# Mutating a nanobody against a Flavobacterium HPt domain-containing protein

The target is an HPt domain-containing protein from Flavobacterium.

Target sequence: MEKPNIEYINKLSRNEEVIKQKFIAVLKFELPIEVDAYYVSLHLKKWPQTMECIHKLKHKIAILGLENSYHLADEYEKSDPGSRKDLQLAFEKTLTLMLHFVNGI

Starting nanobody, numbered sequentially rather than by an antibody scheme: QVQLVESGGGLVQAGGSLRLSCAASGIISSFNMMGWYRQAPGKERELVAGIILRSGTTYYADSVKGRFTISRDNAKNTVYLQMNSLKPEDTAVYYCAADRFYGGEDAYWGQGTQVTVSS

Computed backbone of the complex, before any changes:
Amino acid sequence: MEKPNIEYINKLSRNEEVIKQKFIAVLKFELPIEVDAYYVSLHLKKWPQTMECIHKLKHKIAILGLENSYHLADEYEKSDPGSRKDLQLAFEKTLTLMLHFVNGI
Amino acid sequence: QVQLVESGGGLVQAGGSLRLSCAASGIISSFNMMGWYRQAPGKERELVAGIILRSGTTYYADSVKGRFTISRDNAKNTVYLQMNSLKPEDTAVYYCAADRFYGGEDAYWGQGTQVTVSS
Repeated sequence: MEKPNIEYINKLSRNEEVIKQKFIAVLKFELPIEVDAYYVSLHLKKWPQTMECIHKLKHKIAILGLENSYHLADEYEKSDPGSRKDLQLAFEKTLTLMLHFVNGI
Repeated sequence: QVQLVESGGGLVQAGGSLRLSCAASGIISSFNMMGWYRQAPGKERELVAGIILRSGTTYYADSVKGRFTISRDNAKNTVYLQMNSLKPEDTAVYYCAADRFYGGEDAYWGQGTQVTVSS
């Protein structure tokens, strides 16, 4: 079972604490905004905008070390309407996990 | 175990206003969104307005922007839809809905309240 982590953030910051905290602050600020944009576009049935939101969120998924969730999000972004429901559920569980993790660091 | 109860519907002349209320009974801490949908005879149910509970972000269908306002009272688990400048095409049964964090699970729906706008 994969878990979100800051190992990639540590690598990008070269373990310099000031730089690490700047990455974390940006993540704490941007992630909720990007999650909101996803749900808004999804509920308005604006799929092209939803796909753009998924694409942005994939980058946050990668930053948090969630490799399996990244591949699932990629499948979701490219999905056909008939096969989309299970991918959507899994993606949205990942978003909840990320929000919880980022809030606690 | 969650129930949604709508109120405030009725008959109104074009240009008039109505305020719909949706009271949620039960625990809604796991809900991600609440909102209003409507369904006119022979048409599919469509989103009217929604609010993301975590952030308070509101959003609207293009057909109602500038005329309808969604708001909430977290202390009372209640969501409101203020409908101004009503048009005959707004005539529909209005449903309150709530979704859980996972977005794709079945929504909870109220029984609906009729809004009729006469020309």

All structures and binding outcomes here are computed predictions, with no experiments behind them.

## Y59R+Y102G

Y59R+Y102G is predicted to reduce target engagement sharply relative to the starting design, which remains the template. In that design, CDR2 Tyr59 lies against the target's Val40, His43 and Leu44 and hydrogen-bonds to His43, while CDR3 Tyr102 rests on target Lys93. The variant has no reliable pose. Arginine may suit the largely nonpolar patch poorly, but the two mutations cannot be separated.

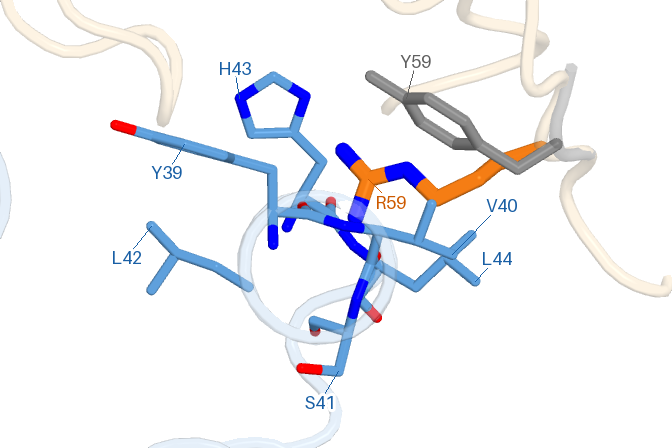
Y59R overlaid on the template's pose near target Val40, His43 and Leu44, with the old side chain gray, the new one orange and target residues blue. Here and below, any dashes link polar atoms that lie close in one sampled model; the text counts only contacts that most of the models share.

## T57F+F101K

The binder with T57F+F101K is predicted to underperform the template badly. In CDR2, Phe57 trades threonine's hydrogen bond to target Asp36 for nonpolar contact with Val40. In CDR3, Lys101 loses the backbone hydrogen bond that Phe101 makes to target Tyr39 and finds no lasting partner. The pose shifts, and binder Tyr102 replaces Asn32 against Tyr39, apparently without making up the losses.

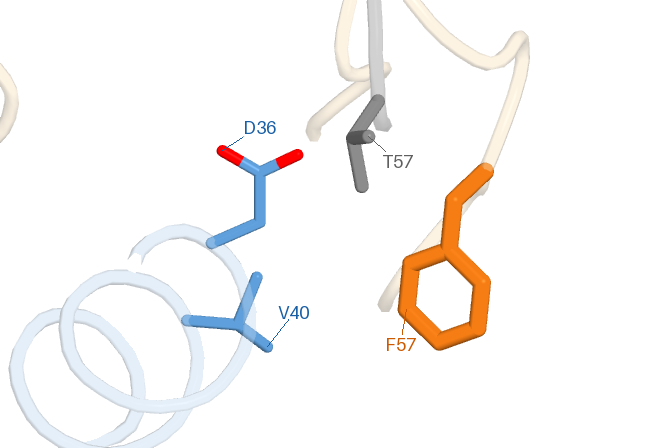
T57F beside target Asp36 and Val40.

## S55D

In the presence of S55D, predicted binding is greatly diminished. CDR2 Ser55 hydrogen-bonds to target Asp36, whereas the variant cannot be placed with confidence. Replacing a hydroxyl with a carboxylate probably turns that attraction into repulsion.

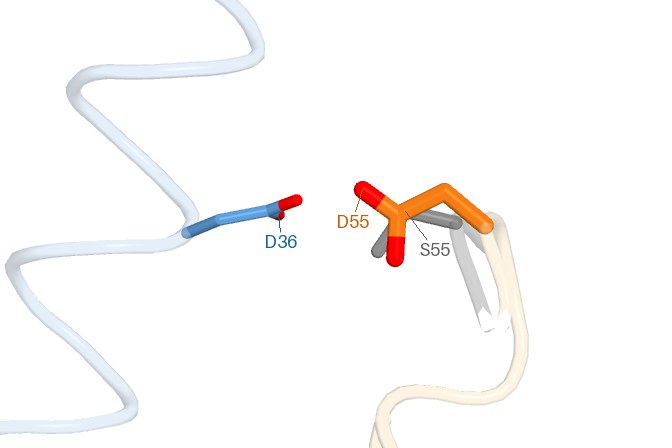
S55D overlaid on the template's pose beside target Asp36.

## M33S+I52R+S55R+Y102K

Next to the template, the M33S+I52R+S55R+Y102K variant is predicted to bind far worse. It alters CDR1 Met33, which touches the target's Tyr39 and His43, along with CDR2 Ile52 and Ser55 at target Asp36 and CDR3 Tyr102 at target Lys93. No dependable pose emerges. Arginines near an aspartate look attractive, but crowding or lost nonpolar contact may outweigh any charge pairing.

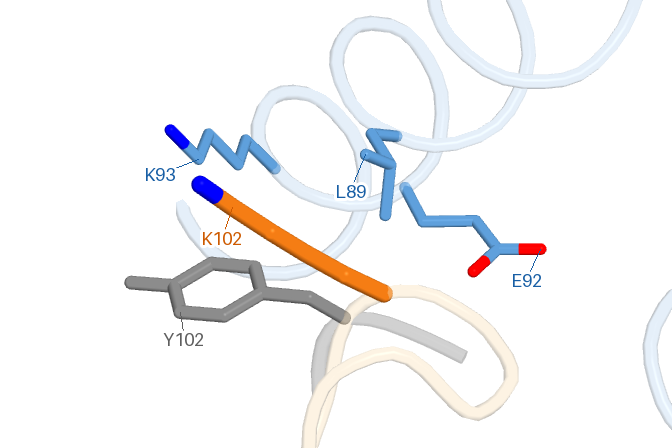
Y102K overlaid on the template's pose near target Leu89, Glu92 and Lys93.

## N32G+G104L

For N32G+G104L, modelled binding is much weaker than the template's. Glycine removes the contact between CDR1 Asn32 and target Tyr39, and CDR3 position 104 has no stable partner before or after. As the pose moves, binder Ile52 and Phe101 gain nonpolar contacts, but Ser55 and Thr57 lose their hydrogen bonds to target Asp36. Adding or removing a glycine may reshape either loop.

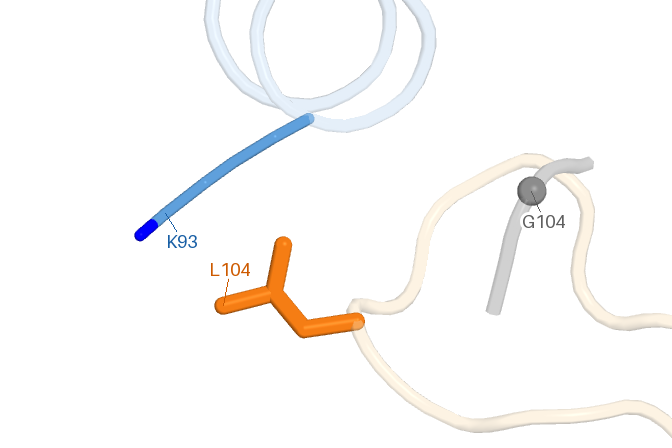
G104L near target Lys93, with the template overlaid on the new pose.

## M33L

The predicted effect of M33L is a large drop in target engagement. Leu33 keeps methionine's contact with target His43 but not with Tyr39, and neighboring binder Asn32 also leaves Tyr39. Both side chains are nonpolar and similar in size, so shape probably matters here.

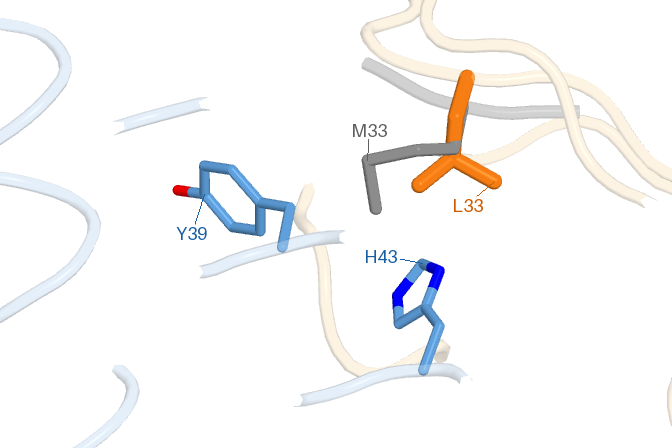
M33L beside target Tyr39 and His43.

## M33F

The binder with M33F is expected to underperform the template. Phe33 likewise retains only target His43. The pose shifts: binder Asn32 leaves target Tyr39 and Thr57 releases Asp36, while binder Ile52 reaches Val40 and Tyr102 meets Val35 and hydrogen-bonds to Asp36. These gains may explain why the setback is milder than with leucine.

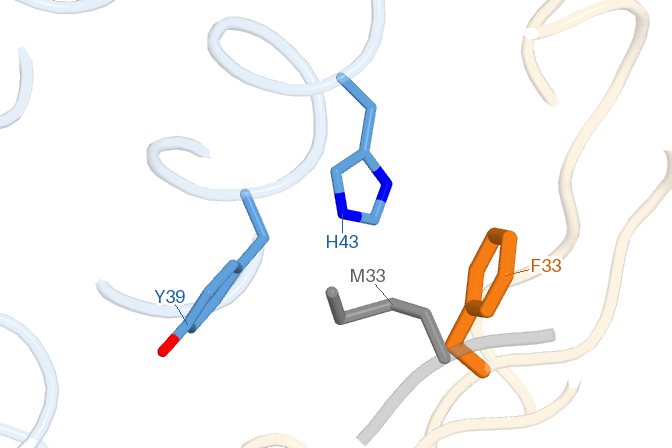
M33F beside target Tyr39 and His43.

## N32V+Y59T+D99F+Y102F

With N32V+Y59T+D99F+Y102F, binding appears diminished in the prediction. Binder Val32 still touches target Tyr39, and Thr59 preserves most of tyrosine's contacts, including the hydrogen bond to target His43. CDR3 Phe99 loses aspartate's faint contact with His43. Phe102 leaves target Lys93 for Tyr39, Leu42 and His43, and its backbone bonds to Glu92.

Elsewhere, binder Tyr37 gains a hydrogen bond to target His43, while Thr57 loses its bond to target Asp36. The contacts do not clearly explain the decline.

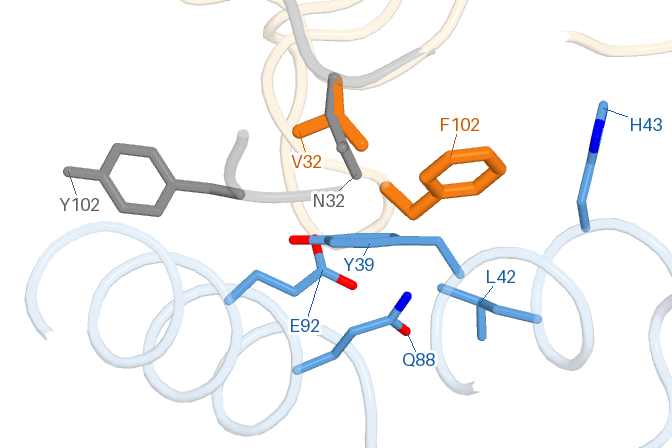
Y102F and N32V near target Tyr39, Leu42, His43 and Glu92, with the template overlaid on the new pose.

## S55R+F101Y

The S55R+F101Y variant is predicted to bind worse than the template. Binder Arg55 replaces serine's hydrogen bond with a salt bridge to target Asp36 and touches Ile33. Binder Tyr101 settles against target Val35, Tyr39 and Leu99, without the earlier backbone bond. The accompanying shift may cancel these gains, since it breaks binder Thr57's bond to Asp36 and takes Asn32 off Tyr39 and Tyr59 off His43.

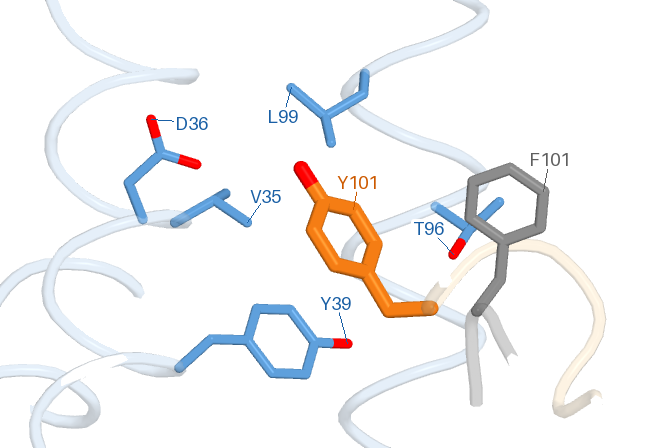
F101Y among target Val35, Asp36, Tyr39, Thr96 and Leu99.

## M33I+R54G+D99M+F101Y

For M33I+R54G+D99M+F101Y, computed binding is stronger, and this variant becomes the template. Binder Ile33 only grazes target Tyr39 and His43, and Met99 is as marginal at His43 as aspartate was. In CDR2, Gly54 gives up arginine's salt bridge to target Asp36 and its contacts with Pro32 and Leu99.

Binder Tyr101 keeps the backbone bond to target Tyr39, nestles against Val35, Asp36 and Tyr39, and hydrogen-bonds to Asp36. In the shifted pose, binder Ile52 gains target Val40, Asn32 leaves Tyr39, and Ser55 and Thr57 release Asp36. Tyr101 plausibly takes over CDR2's role at that aspartate, although no mutation is isolated.

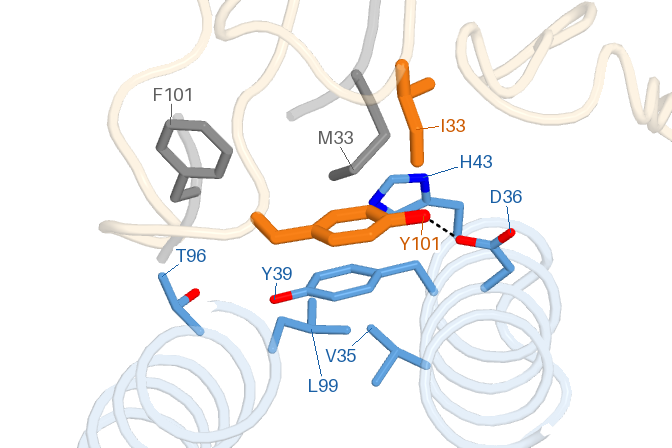
F101Y and M33I near target Val35, Asp36, Tyr39 and His43.

## Y101T+G103V

Y101T+G103V is predicted to cut engagement steeply relative to the new template. Binder Thr101 touches only target Tyr39, losing tyrosine's hydrogen bonds and its reach to Val35 and Asp36. In CDR3, Val103 contacts target Leu89 and Glu92, where glycine only brushed Leu89. That added contact, even with binder Ser55 bonding to Asp36 again, seems a poor exchange for the ring.

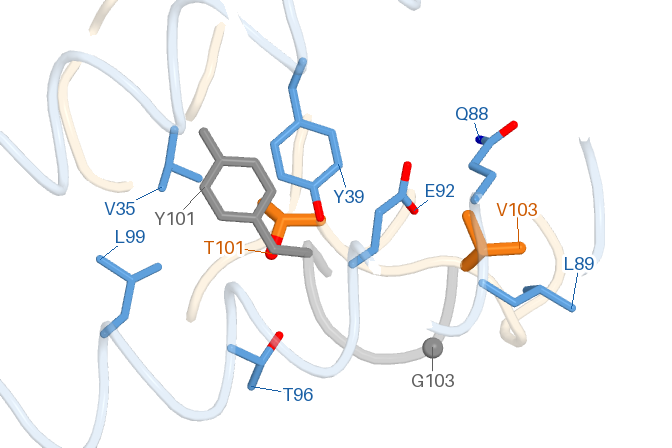
Y101T and G103V near target Val35, Tyr39, Leu89 and Glu92.

## S55Y+Y59F+M99E+G104L

The binder with S55Y+Y59F+M99E+G104L falls far short of the template in predicted binding and has no trustworthy pose. Phe59 lacks the hydroxyl available for bonding to target His43. The other mutations put bulk or charge at binder positions that only skim the target: Ser55 at Asp36, Met99 at His43, and Gly104 at Leu89 and Glu92. Any of them could be responsible.

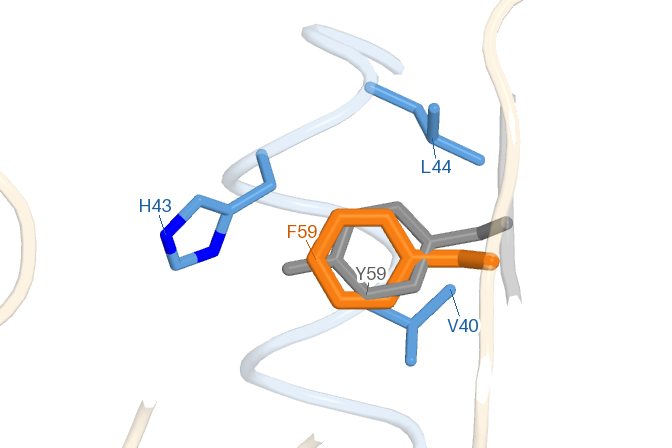
Y59F beside target Val40, His43 and Leu44.

## Y101E

In the presence of Y101E, modelled binding is greatly diminished. Binder Glu101 retains its contact and backbone bond with target Tyr39 but loses Val35 and Asp36. Binder Ser55 and Thr57 regain their bonds to Asp36, while Ile52 leaves target Val40. In this template, with glycine at 54 and tyrosine at 102, the ring at 101 seems hard to spare.

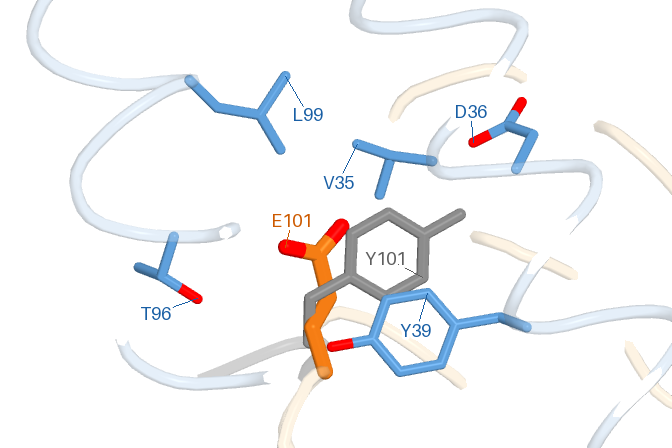
Y101E among target Val35, Asp36, Tyr39, Thr96 and Leu99.

## Y102G

Next to the template, the Y102G variant is predicted to bind better, and it is carried forward. Binder Tyr102 had only glancing contact with target Lys93 and Thr96. Gly102 instead forms backbone hydrogen bonds to target Tyr39 and Thr96, while binder Tyr101 gives up its backbone bond to Tyr39.

Removing a little-used side chain probably lets the main chain approach the target. The earlier failure of Y59R+Y102G may therefore reflect Arg59 or the different template.

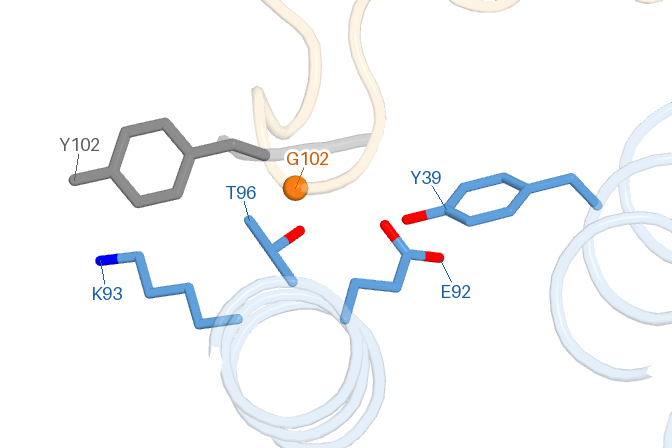
Y102G near target Tyr39, Glu92, Lys93 and Thr96.

## G54R+Y101E

For G54R+Y101E, predicted binding is stronger than that of the Gly102 template, and the pair is kept. Restored binder Arg54 forms a salt bridge with target Asp36. Glu101 keeps tyrosine's contact with target Tyr39 and backbone bond to Thr96, but loses Val35 and the hydrogen bond to Asp36, whose negative charge it now sits near. Binder Ile33 engages target Tyr39 and His43, Ser55 bonds to Asp36, and Ile52 leaves Val40.

Y101E fared badly alone, so context matters. Arg54 may offset the neighboring negative charges, and Gly102 may help seat the loop. This does not show that glutamate itself helps.

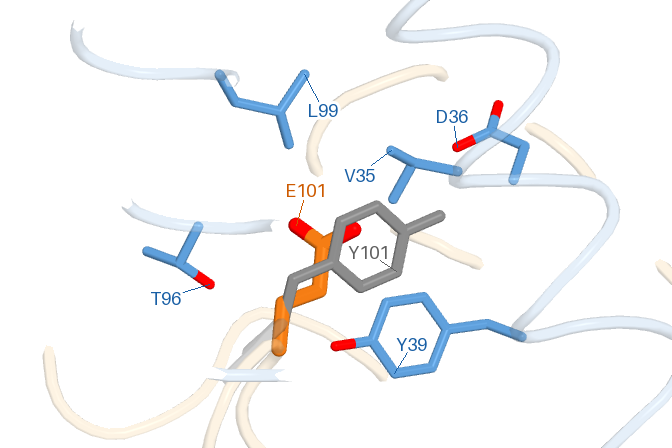
Y101E among target Val35, Asp36, Tyr39, Thr96 and Leu99.

## F31I+I33D+R100P+G102Y

The predicted effect of F31I+I33D+R100P+G102Y is a large loss of engagement, so the template stands. Binder positions 31 and 100 make no lasting contact before or after, though proline could constrain CDR3. Asp33 exchanges isoleucine's nonpolar contacts for a hydrogen bond to target His43. Tyr102 lies against target Leu89, Glu92 and Lys93, and the backbone bond to Tyr39 passes to binder Glu101.

In the framework, Leu47 leaves target His43 and Asp62 loses its salt bridge to Lys46. The decline fits the earlier advantage of Gly102, without isolating it.

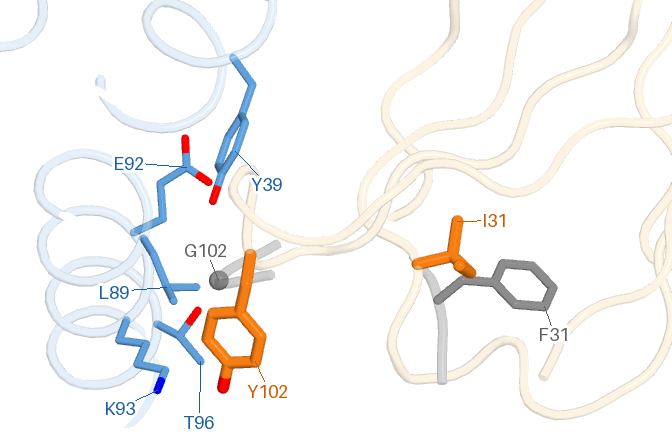
G102Y and F31I, with target Tyr39, Leu89, Glu92, Lys93 and Thr96.

## What the predictions favor

The best design carries M33I+D99M+F101E+Y102G relative to the start. It has a confidently modelled interface and is predicted to bind far better.

Final sequence: QVQLVESGGGLVQAGGSLRLSCAASGIISSFNIMGWYRQAPGKERELVAGIILRSGTTYYADSVKGRFTISRDNAKNTVYLQMNSLKPEDTAVYYCAAMREGGGEDAYWGQGTQVTVSS

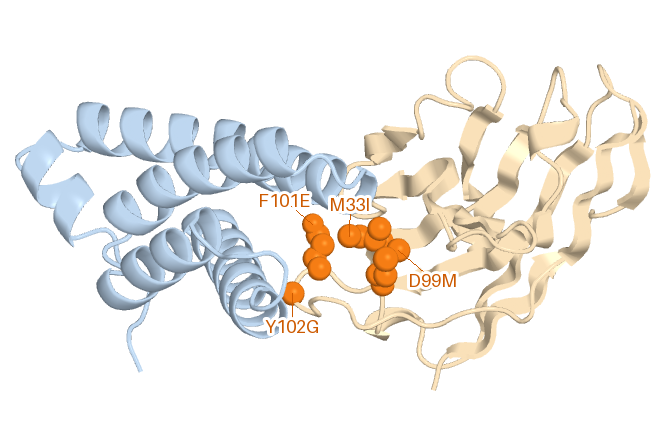
The whole final complex, with the target pale blue, the binder pale orange and side chains that differ from the start as orange spheres.

The predictions favor a binder that supplies positive charge or hydroxyl groups to target Asp36. The final design uses Arg54, Ser55 and Thr57, while Tyr101 offers an alternative when position 54 is glycine. The helical patch of target Tyr39, Val40, His43 and Leu44 suits nonpolar side chains, here binder Ile33, Leu47 and Tyr59, the last also hydrogen-bonding to His43. Nearby, binder Asp62 pairs with target Lys46.

In CDR3, the predictions favor main-chain contact: binder Glu101, Gly102 and Gly104 form backbone hydrogen bonds to target Thr96, Tyr39 and Glu92, respectively. Glycine at 102 is the only improvement isolated by a single mutation.

They disfavor aspartate at binder position 55, leucine or phenylalanine in place of Met33, and glutamate at 101 alongside Gly54 and Tyr102. Variants with bulky residues at 55, 57, 103 or 104 also fare poorly, though always in combination with other mutations.